# Designing a minibinder for a bacterial DUF3224 protein

Let us begin with an arginine on a strand of our target, a bacterial DUF3224 domain-containing protein. Our starting design, a helical minibinder of 79 residues, lays aromatic rings against this arginine, forms a salt bridge with it and adds a backbone hydrogen bond. Much of the remaining site consists of nonpolar strand residues and nearby loops. Every structure and every verdict on binding here comes from computation, not experiment.

The target sequence: MGKSEATGTFEVRLTPAESGDGPIGTLSIDKTFQGDLQGTSVGQMLAFRTPVEGSAGYVAMERVTGTLAGRHGSFTLQHNGLMDRGAPSLAVVVVPDSGTDGLSGLTGTMEIIVSPGRHDYCFHYGLPA

The starting binder: QSEFDIFFKGLDAAFEVLFSNDEELRKEVAKIYEEMLKKGKLSESDRQILKEAIEALKKGDIEKYFRAFRRWAPPLFLI

In silico complex, binder last:
Amino acid sequence: MGKSEATGTFEVRLTPAESGDGPIGTLSIDKTFQGDLQGTSVGQMLAFRTPVEGSAGYVAMERVTGTLAGRHGSFTLQHNGLMDRGAPSLAVVVVPDSGTDGLSGLTGTMEIIVSPGRHDYCFHYGLPA
Amino acid sequence: QSEFDIFFKGLDAAFEVLFSNDEELRKEVAKIYEEMLKKGKLSESDRQILKEAIEALKKGDIEKYFRAFRRWAPPLFLI
């Protein structure tokens, strides 16, 4: 099994759902990936903001369809993110066995680096031979 | 109107400004935040965050706006 890195950028649009019943927000996610991973994703995010500045959390699922290492298919990413008074922790992982077609058997984790006007990713992945 | 409902109002436009720095979007978001300051019941900390965001939006200072936005909407690590 080969292990590789894919890098690039993405554009993202977050759309809040209509008013909900409680303090947890629901948003839809739409991304366009550029660079080594080329494709789009759609997904959903649940988010919770605390009254303490810089303390919040979210979970999300997004389905990516695109091309990676010359292979076309789809796969699902699962997010678990926290901010603890400004200190971030984020895990973004490929849902096991979520890859299809050319991406069947895909595994991996993704790092996301956010700066003003820019979202960079580094995707550490494995694909069967 | 809860503090958390205020958090999500106009979030799509507020988030898009981080990416585009579009002048018309900055004006739109600044107006939304100014209305929140007038109508919403906000903590002193949240009121200060919005004031900083409004100032940055009016000046087009994307780096300052980004720092205020991270304090306002920290769960958006997908950014």

Each variant is built on the best design so far, which we call the template, and is judged against it. Substitutions are always in the binder, and the partners a binder residue touches are always on the target.

1. We start with methionine in place of Phe8, which rests on the target's Gly25 and Leu27, and methionine in place of Ala53, which has no steady partner. This variant is a poorer predicted binder. It cannot be placed reliably on the target, so we have no contacts to tell us which substitution matters.

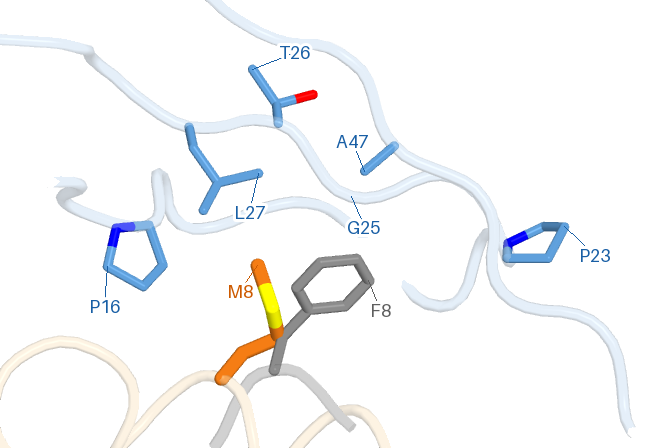
Methionine in place of Phe8 near target Pro16, Gly25 and Leu27, with the old side chain gray, the new one orange and the target's residues blue. Here and below, any dashes link polar atoms that lie close in one sampled model; the discussion ignores those that don't recur across predictions.

2. Next comes tyrosine in place of Phe15, a helix 1 residue lying against the target's Val12 and Leu14. With it come arginine in place of Glu16 and aspartate in place of Glu63, whose original side chains graze Arg13 and Pro116, respectively. The result is inferior by the score. Its position on the target is uncertain, and the cause remains open.

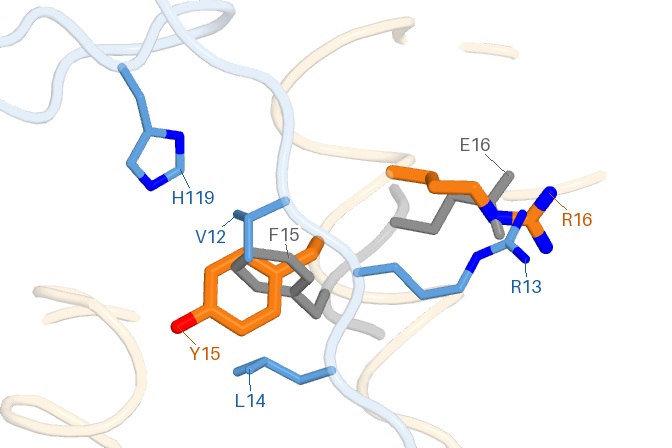
Tyrosine in place of Phe15 and arginine in place of Glu16, with target Val12, Arg13, Leu14 and His119.

3. Now take leucine in place of Phe19, which leans on the target's His119, and glutamine in place of Asp46, which forms the salt bridge with our opening arginine, Arg49. We get a far poorer predicted binder, with no dependable bound structure. Giving up the ring, the charge pair or both could account for that.

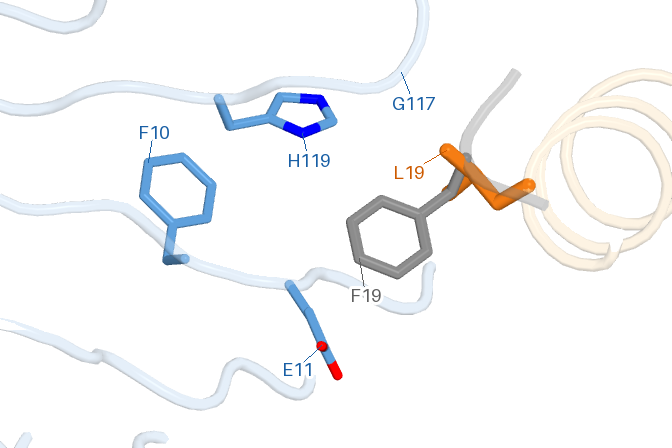
Leucine in place of Phe19, overlaid on the template's pose near target Gly117 and His119.

4. Here we have methionine in place of Phe15, valine in place of Glu63 and tyrosine in place of Leu78. On the target, the phenylalanine covers Val12 and Leu14, the glutamate brushes Pro116, and the leucine meets Tyr58. By the score, the variant is inferior. Met15 only skims Val12, Tyr78 turns to Met83 and Val114, and the binder's Pro74 and Pro75 lose Ala56 and Ala47, respectively. Looser packing across the strands is a plausible cause.

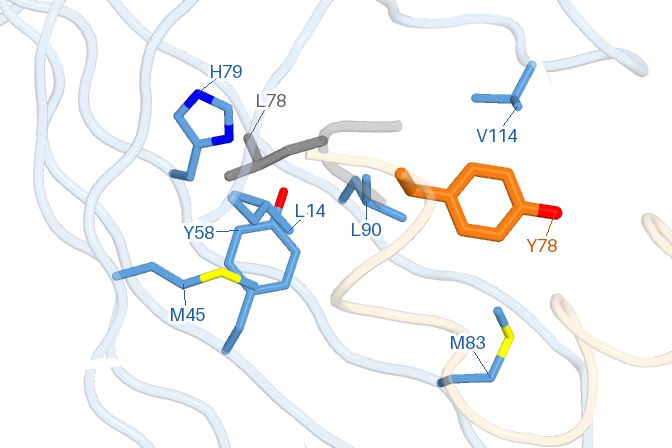
Tyrosine in place of Leu78, among target Tyr58, Met83 and Val114.

5. Consider tyrosine in place of Phe4, which sits against the target's Pro23 and Arg49, together with arginine in place of Ile79, which lightly touches Phe10, Ile112 and His119. This pair is far inferior by the score, and no trustworthy pose emerges. A charge near nonpolar residues may be costly, though the added hydroxyl could also contribute.

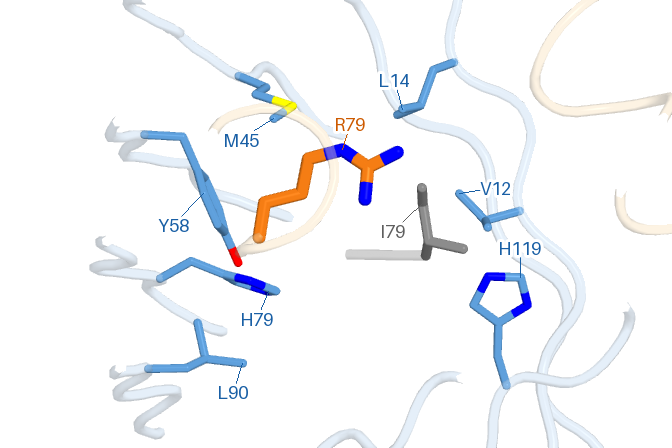
Arginine in place of Ile79, overlaid on the template's pose near target Leu14, Met45 and Tyr58.

6. This variant has tyrosine in place of Glu3, which makes no lasting contact, and phenylalanine in place of Pro74, which nestles against the target's Gly54, Ala56 and Met83. It is a poorer predicted binder. Tyr3 gains packing and a hydrogen bond with Arg49, but Phe74 misses Ala56, and the binder's Arg71 stops packing against Glu53. Perhaps the compact proline fits this spot better than a large ring.

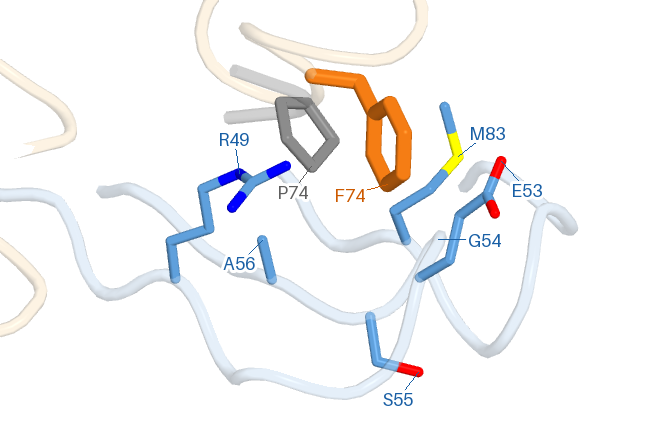
Phenylalanine in place of Pro74, beside target Gly54, Ala56 and Met83.

7. We return to methionine in place of Phe8, the ring on the target's Gly25 and Leu27, now with methionine in place of Phe77, which contacts Met83. The combination is a better predicted binder and becomes the template. Met8 lies against Pro16 and Gly25, Met77 just reaches Val114, and the binder's Leu76 loses Met45. These contacts do not explain the gain. Since variant 1 also has Met8, the accompanying substitutions evidently separate the two outcomes.

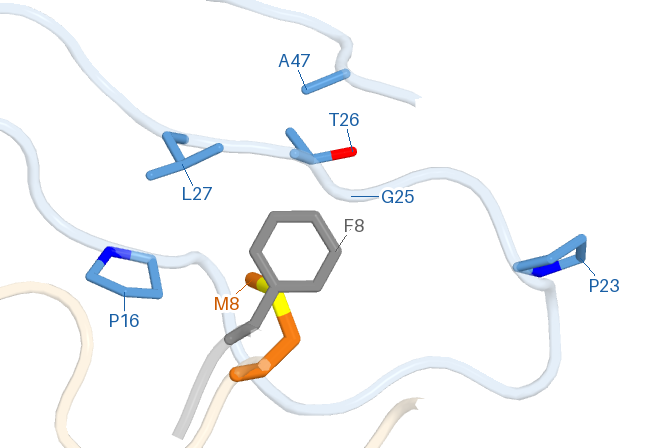
Methionine in place of Phe8, with target Pro16, Gly25 and Leu27.

8. Now we have phenylalanine in place of Asp12, which adjoins the target's Pro16, and tryptophan in place of Ile62, which has no regular partner. The score marks this variant as far inferior. Its bound arrangement is unresolved, so crowding by the larger side chains is only a guess.

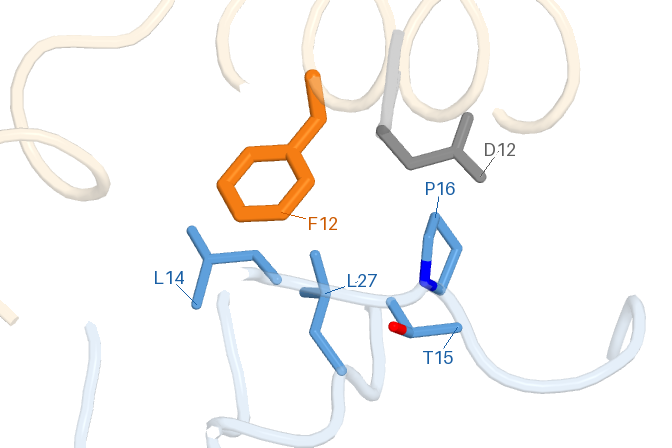
Phenylalanine in place of Asp12, overlaid on the template's pose near target Leu14 and Pro16.

9. Take aspartate in place of Gln1, which has no consistent contact, and leucine in place of Phe66, which spans the target's Val114, Ser115 and Pro116. A far poorer predicted binder results. Leu66 keeps only Pro116, and the binder's Phe4 and Phe7 also lose packing, although Met77 settles on Val114 and Leu78 gains a backbone hydrogen bond to Tyr58. Leucine may cover this patch less well than a flat ring.

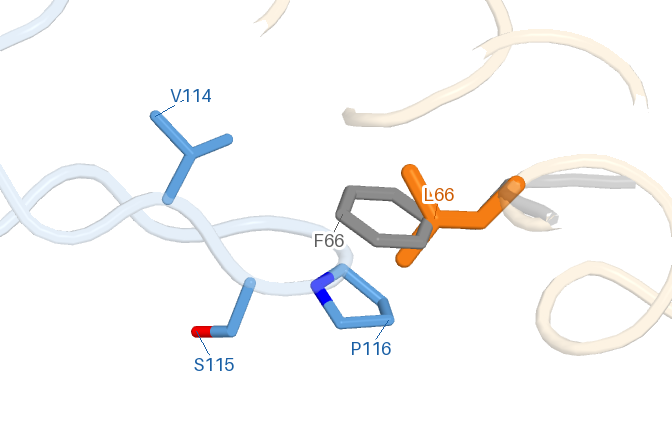
Leucine in place of Phe66, facing target Val114, Ser115 and Pro116.

10. Next are isoleucine in place of Leu11, alanine in place of Leu18 and asparagine in place of Ser45. Leu11 grazes the target's Pro16 and Leu27, Leu18 shares a backbone-to-backbone hydrogen bond with Gly117, and Ser45 hydrogen-bonds to Glu53. This set is superior by the score, and all three enter the template. Both hydrogen bonds survive, Ile11 settles against Pro16, and the binder's Glu63 and Leu76 pick up packing on Pro116 and Met45, respectively. The fit seems closer, but we cannot credit any one substitution.

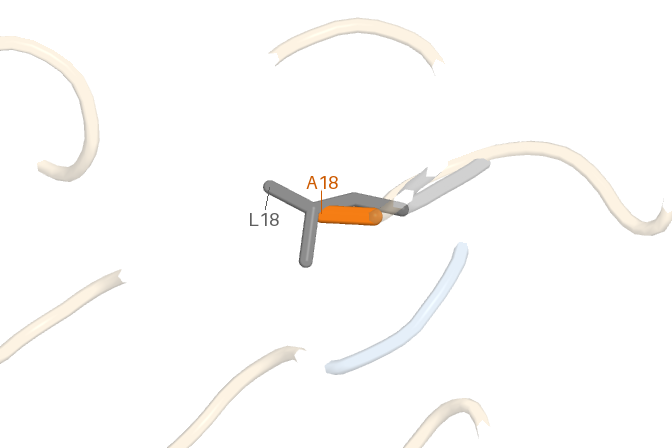
Alanine in place of Leu18, with no target residue near enough to be drawn.

11. On helix 4, we have phenylalanine in place of Ile62, which skims the target's Gly117, and tyrosine in place of Arg71, which lies along Glu53 and forms a salt bridge with it. The variant is a much poorer predicted binder and has no convincing pose. The missing positive charge is a reasonable suspect, as is the added bulk at position 62.

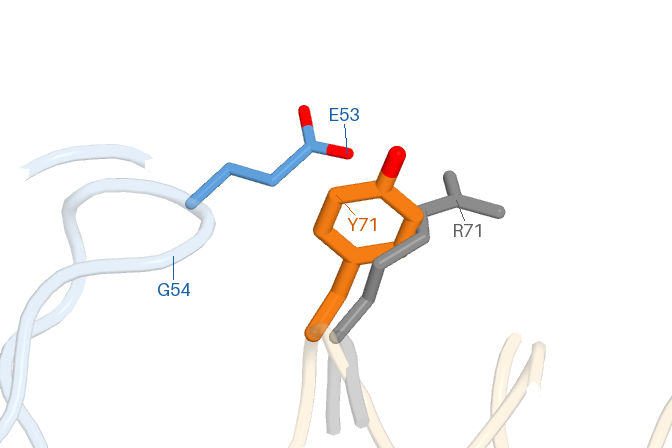
Tyrosine in place of Arg71, near target Glu53 and Gly54.

12. Here is tyrosine in place of Phe15, the ring over the target's Val12 and Leu14, paired with methionine in place of Glu63, which now rests on Pro116. It comes out far inferior by the score. Yet both positions keep their partners, and Tyr15 adds a hydrogen bond to His119. The contacts leave this drop unexplained.

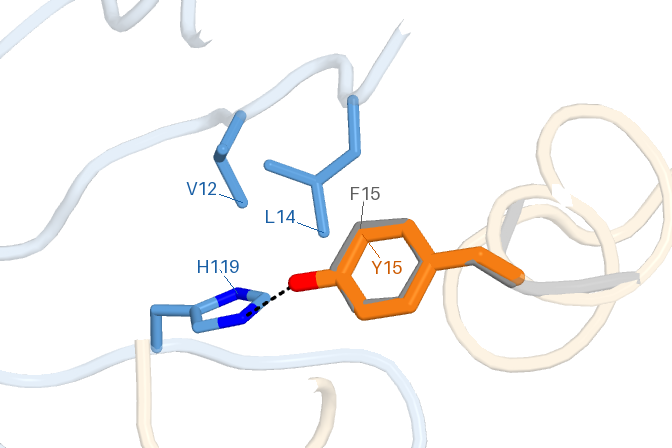
Tyrosine in place of Phe15, with target Val12, Leu14 and His119.

13. This variant combines alanine in place of Ile49, methionine in place of Arg71 and phenylalanine in place of Leu78. Ile49 brushes the target's Glu53, Arg71 pairs with its charge, and Leu78 fits among Tyr58, Gly81, Leu82 and Met83. We obtain a far poorer predicted binder whose placement is uncertain. As in variant 11, the salt bridge is no longer possible, and as in variant 4, a ring may fit badly at position 78.

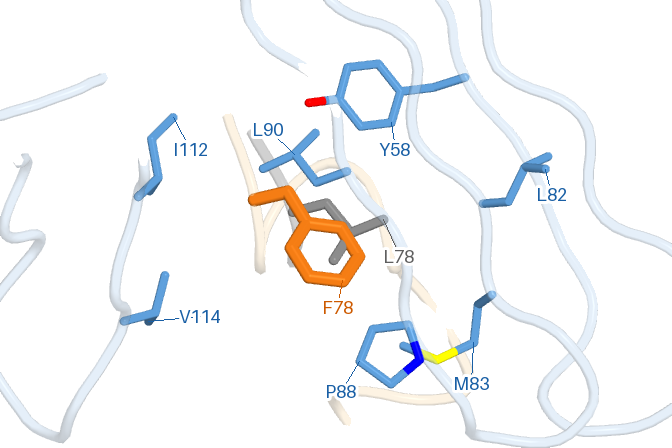
Phenylalanine in place of Leu78, among target Tyr58, Leu82 and Met83.

14. Two hydroxyls arrive with tyrosine in place of Phe19 and tyrosine in place of Phe66. Phe19 contacts the target's Val114, Gly117, Arg118 and His119, while Phe66 covers Val114 through Pro116. By the score, this is far inferior. Tyr66 keeps its partners, but Tyr19 leaves Val114 and Arg118 and hydrogen-bonds to His119 and the Val12 backbone. The binder's Phe15 gains His119, while Phe4 and Ile11 lose packing. The new bonds may come at the price of shifting helix 1.

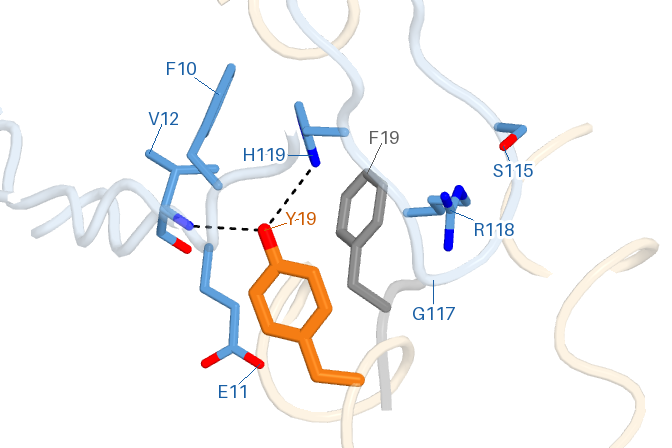
Tyrosine in place of Phe19, beside target Glu11, Val12, Gly117 and His119.

15. Along helix 1, we have tyrosine in place of Phe15, arginine in place of Glu16 and alanine in place of Val17. Phe15 lies on the target's Val12 and Leu14, Glu16 forms a salt bridge with Arg13, and Val17 has no steady partner. The variant is a better predicted binder and takes over as the template. Tyr15 adds packing and a hydrogen bond with His119, and Arg16 rests against Arg13 despite their like charges. The binder's Ile11 gains Leu14 and Leu27, Asp12 trades Pro16 for Arg13, and Phe4 loses some packing. A reseated helix may be the reason. Variants 2 and 12 also carry Tyr15 but replace Glu63, which hints that this glutamate matters.

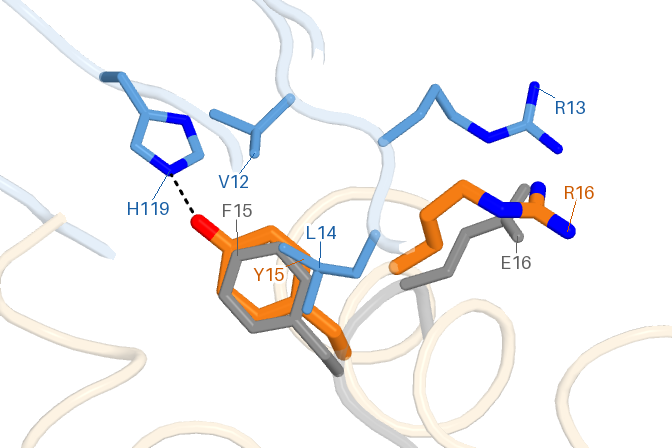
Tyrosine in place of Phe15 and arginine in place of Glu16, facing target Val12, Arg13, Leu14 and His119.

16. Consider valine in place of Phe66, the ring across the target's Val114, Ser115 and Pro116, and threonine in place of Arg70, which lies on Met83 and hydrogen-bonds to the Gly86 backbone. This pair is far inferior by the score. Val66 retains only Pro116, and Thr70 hardly reaches Met83. The shorter side chains probably give up more than is recovered by new packing from the binder's Ile62 and Pro75.

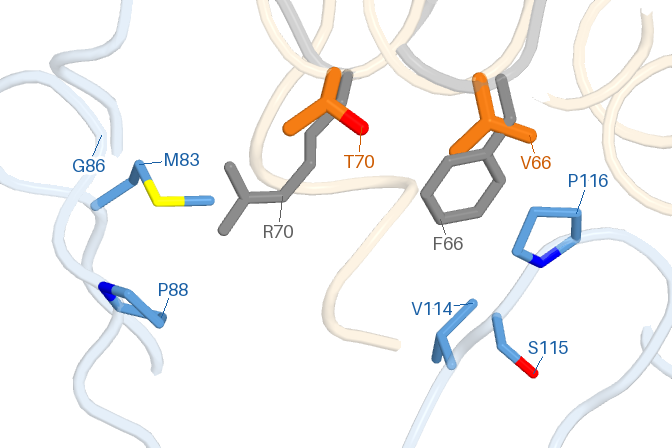
Valine in place of Phe66 and threonine in place of Arg70, with target Met83, Gly86, Val114 and Pro116.

Our best design is therefore variant 15, which also carries the substitutions of variants 7 and 10. It is a far better predicted binder than the starting design, and its interface is modelled with confidence.

Its sequence: QSEFDIFMKGIDAAYRAAFSNDEELRKEVAKIYEEMLKKGKLSENDRQILKEAIEALKKGDIEKYFRAFRRWAPPLMLI

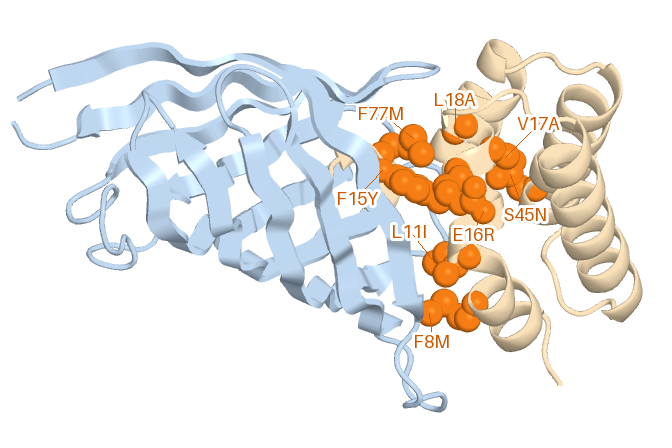
The whole complex, with the target pale blue, the binder pale orange and side chains that differ from the start as orange spheres.

So what does this target want? Our substitutions all come in groups, so lessons about single positions are inferences. On helix 1, the predictions favor nonpolar Met8 and Ile11 over the target's Leu14, Pro16 and Leu27 patch, an aromatic ring at position 15, and phenylalanine at 19 beside the target's His119. Tyr15 is favored in the company of Arg16 and Ala17, with Glu63 retained. Alanine suffices at 18, where the backbone makes the bond.

Elsewhere, they favor keeping the binder's Asp46 opposite the target's Arg49, where the binder's Trp72 also sits, and the binder's Arg71 opposite the target's Glu53. Phe66 supplies a flat surface for the target's Val114 through Pro116, and Arg70 has the length to reach Gly86. The binder's Pro74, Pro75, Leu76, Leu78 and Ile79 supply aliphatic packing around the target's Met45, Tyr58 and Met83.

The predictions disfavor variants that neutralize Asp46 or Arg71, replace Glu63 or Phe66, put rings at 12, 62, 74 or 78, or put arginine at 79. They also caution us against trading packing for hydrogen bonds, since a variant can gain those bonds and still be a poorer predicted binder.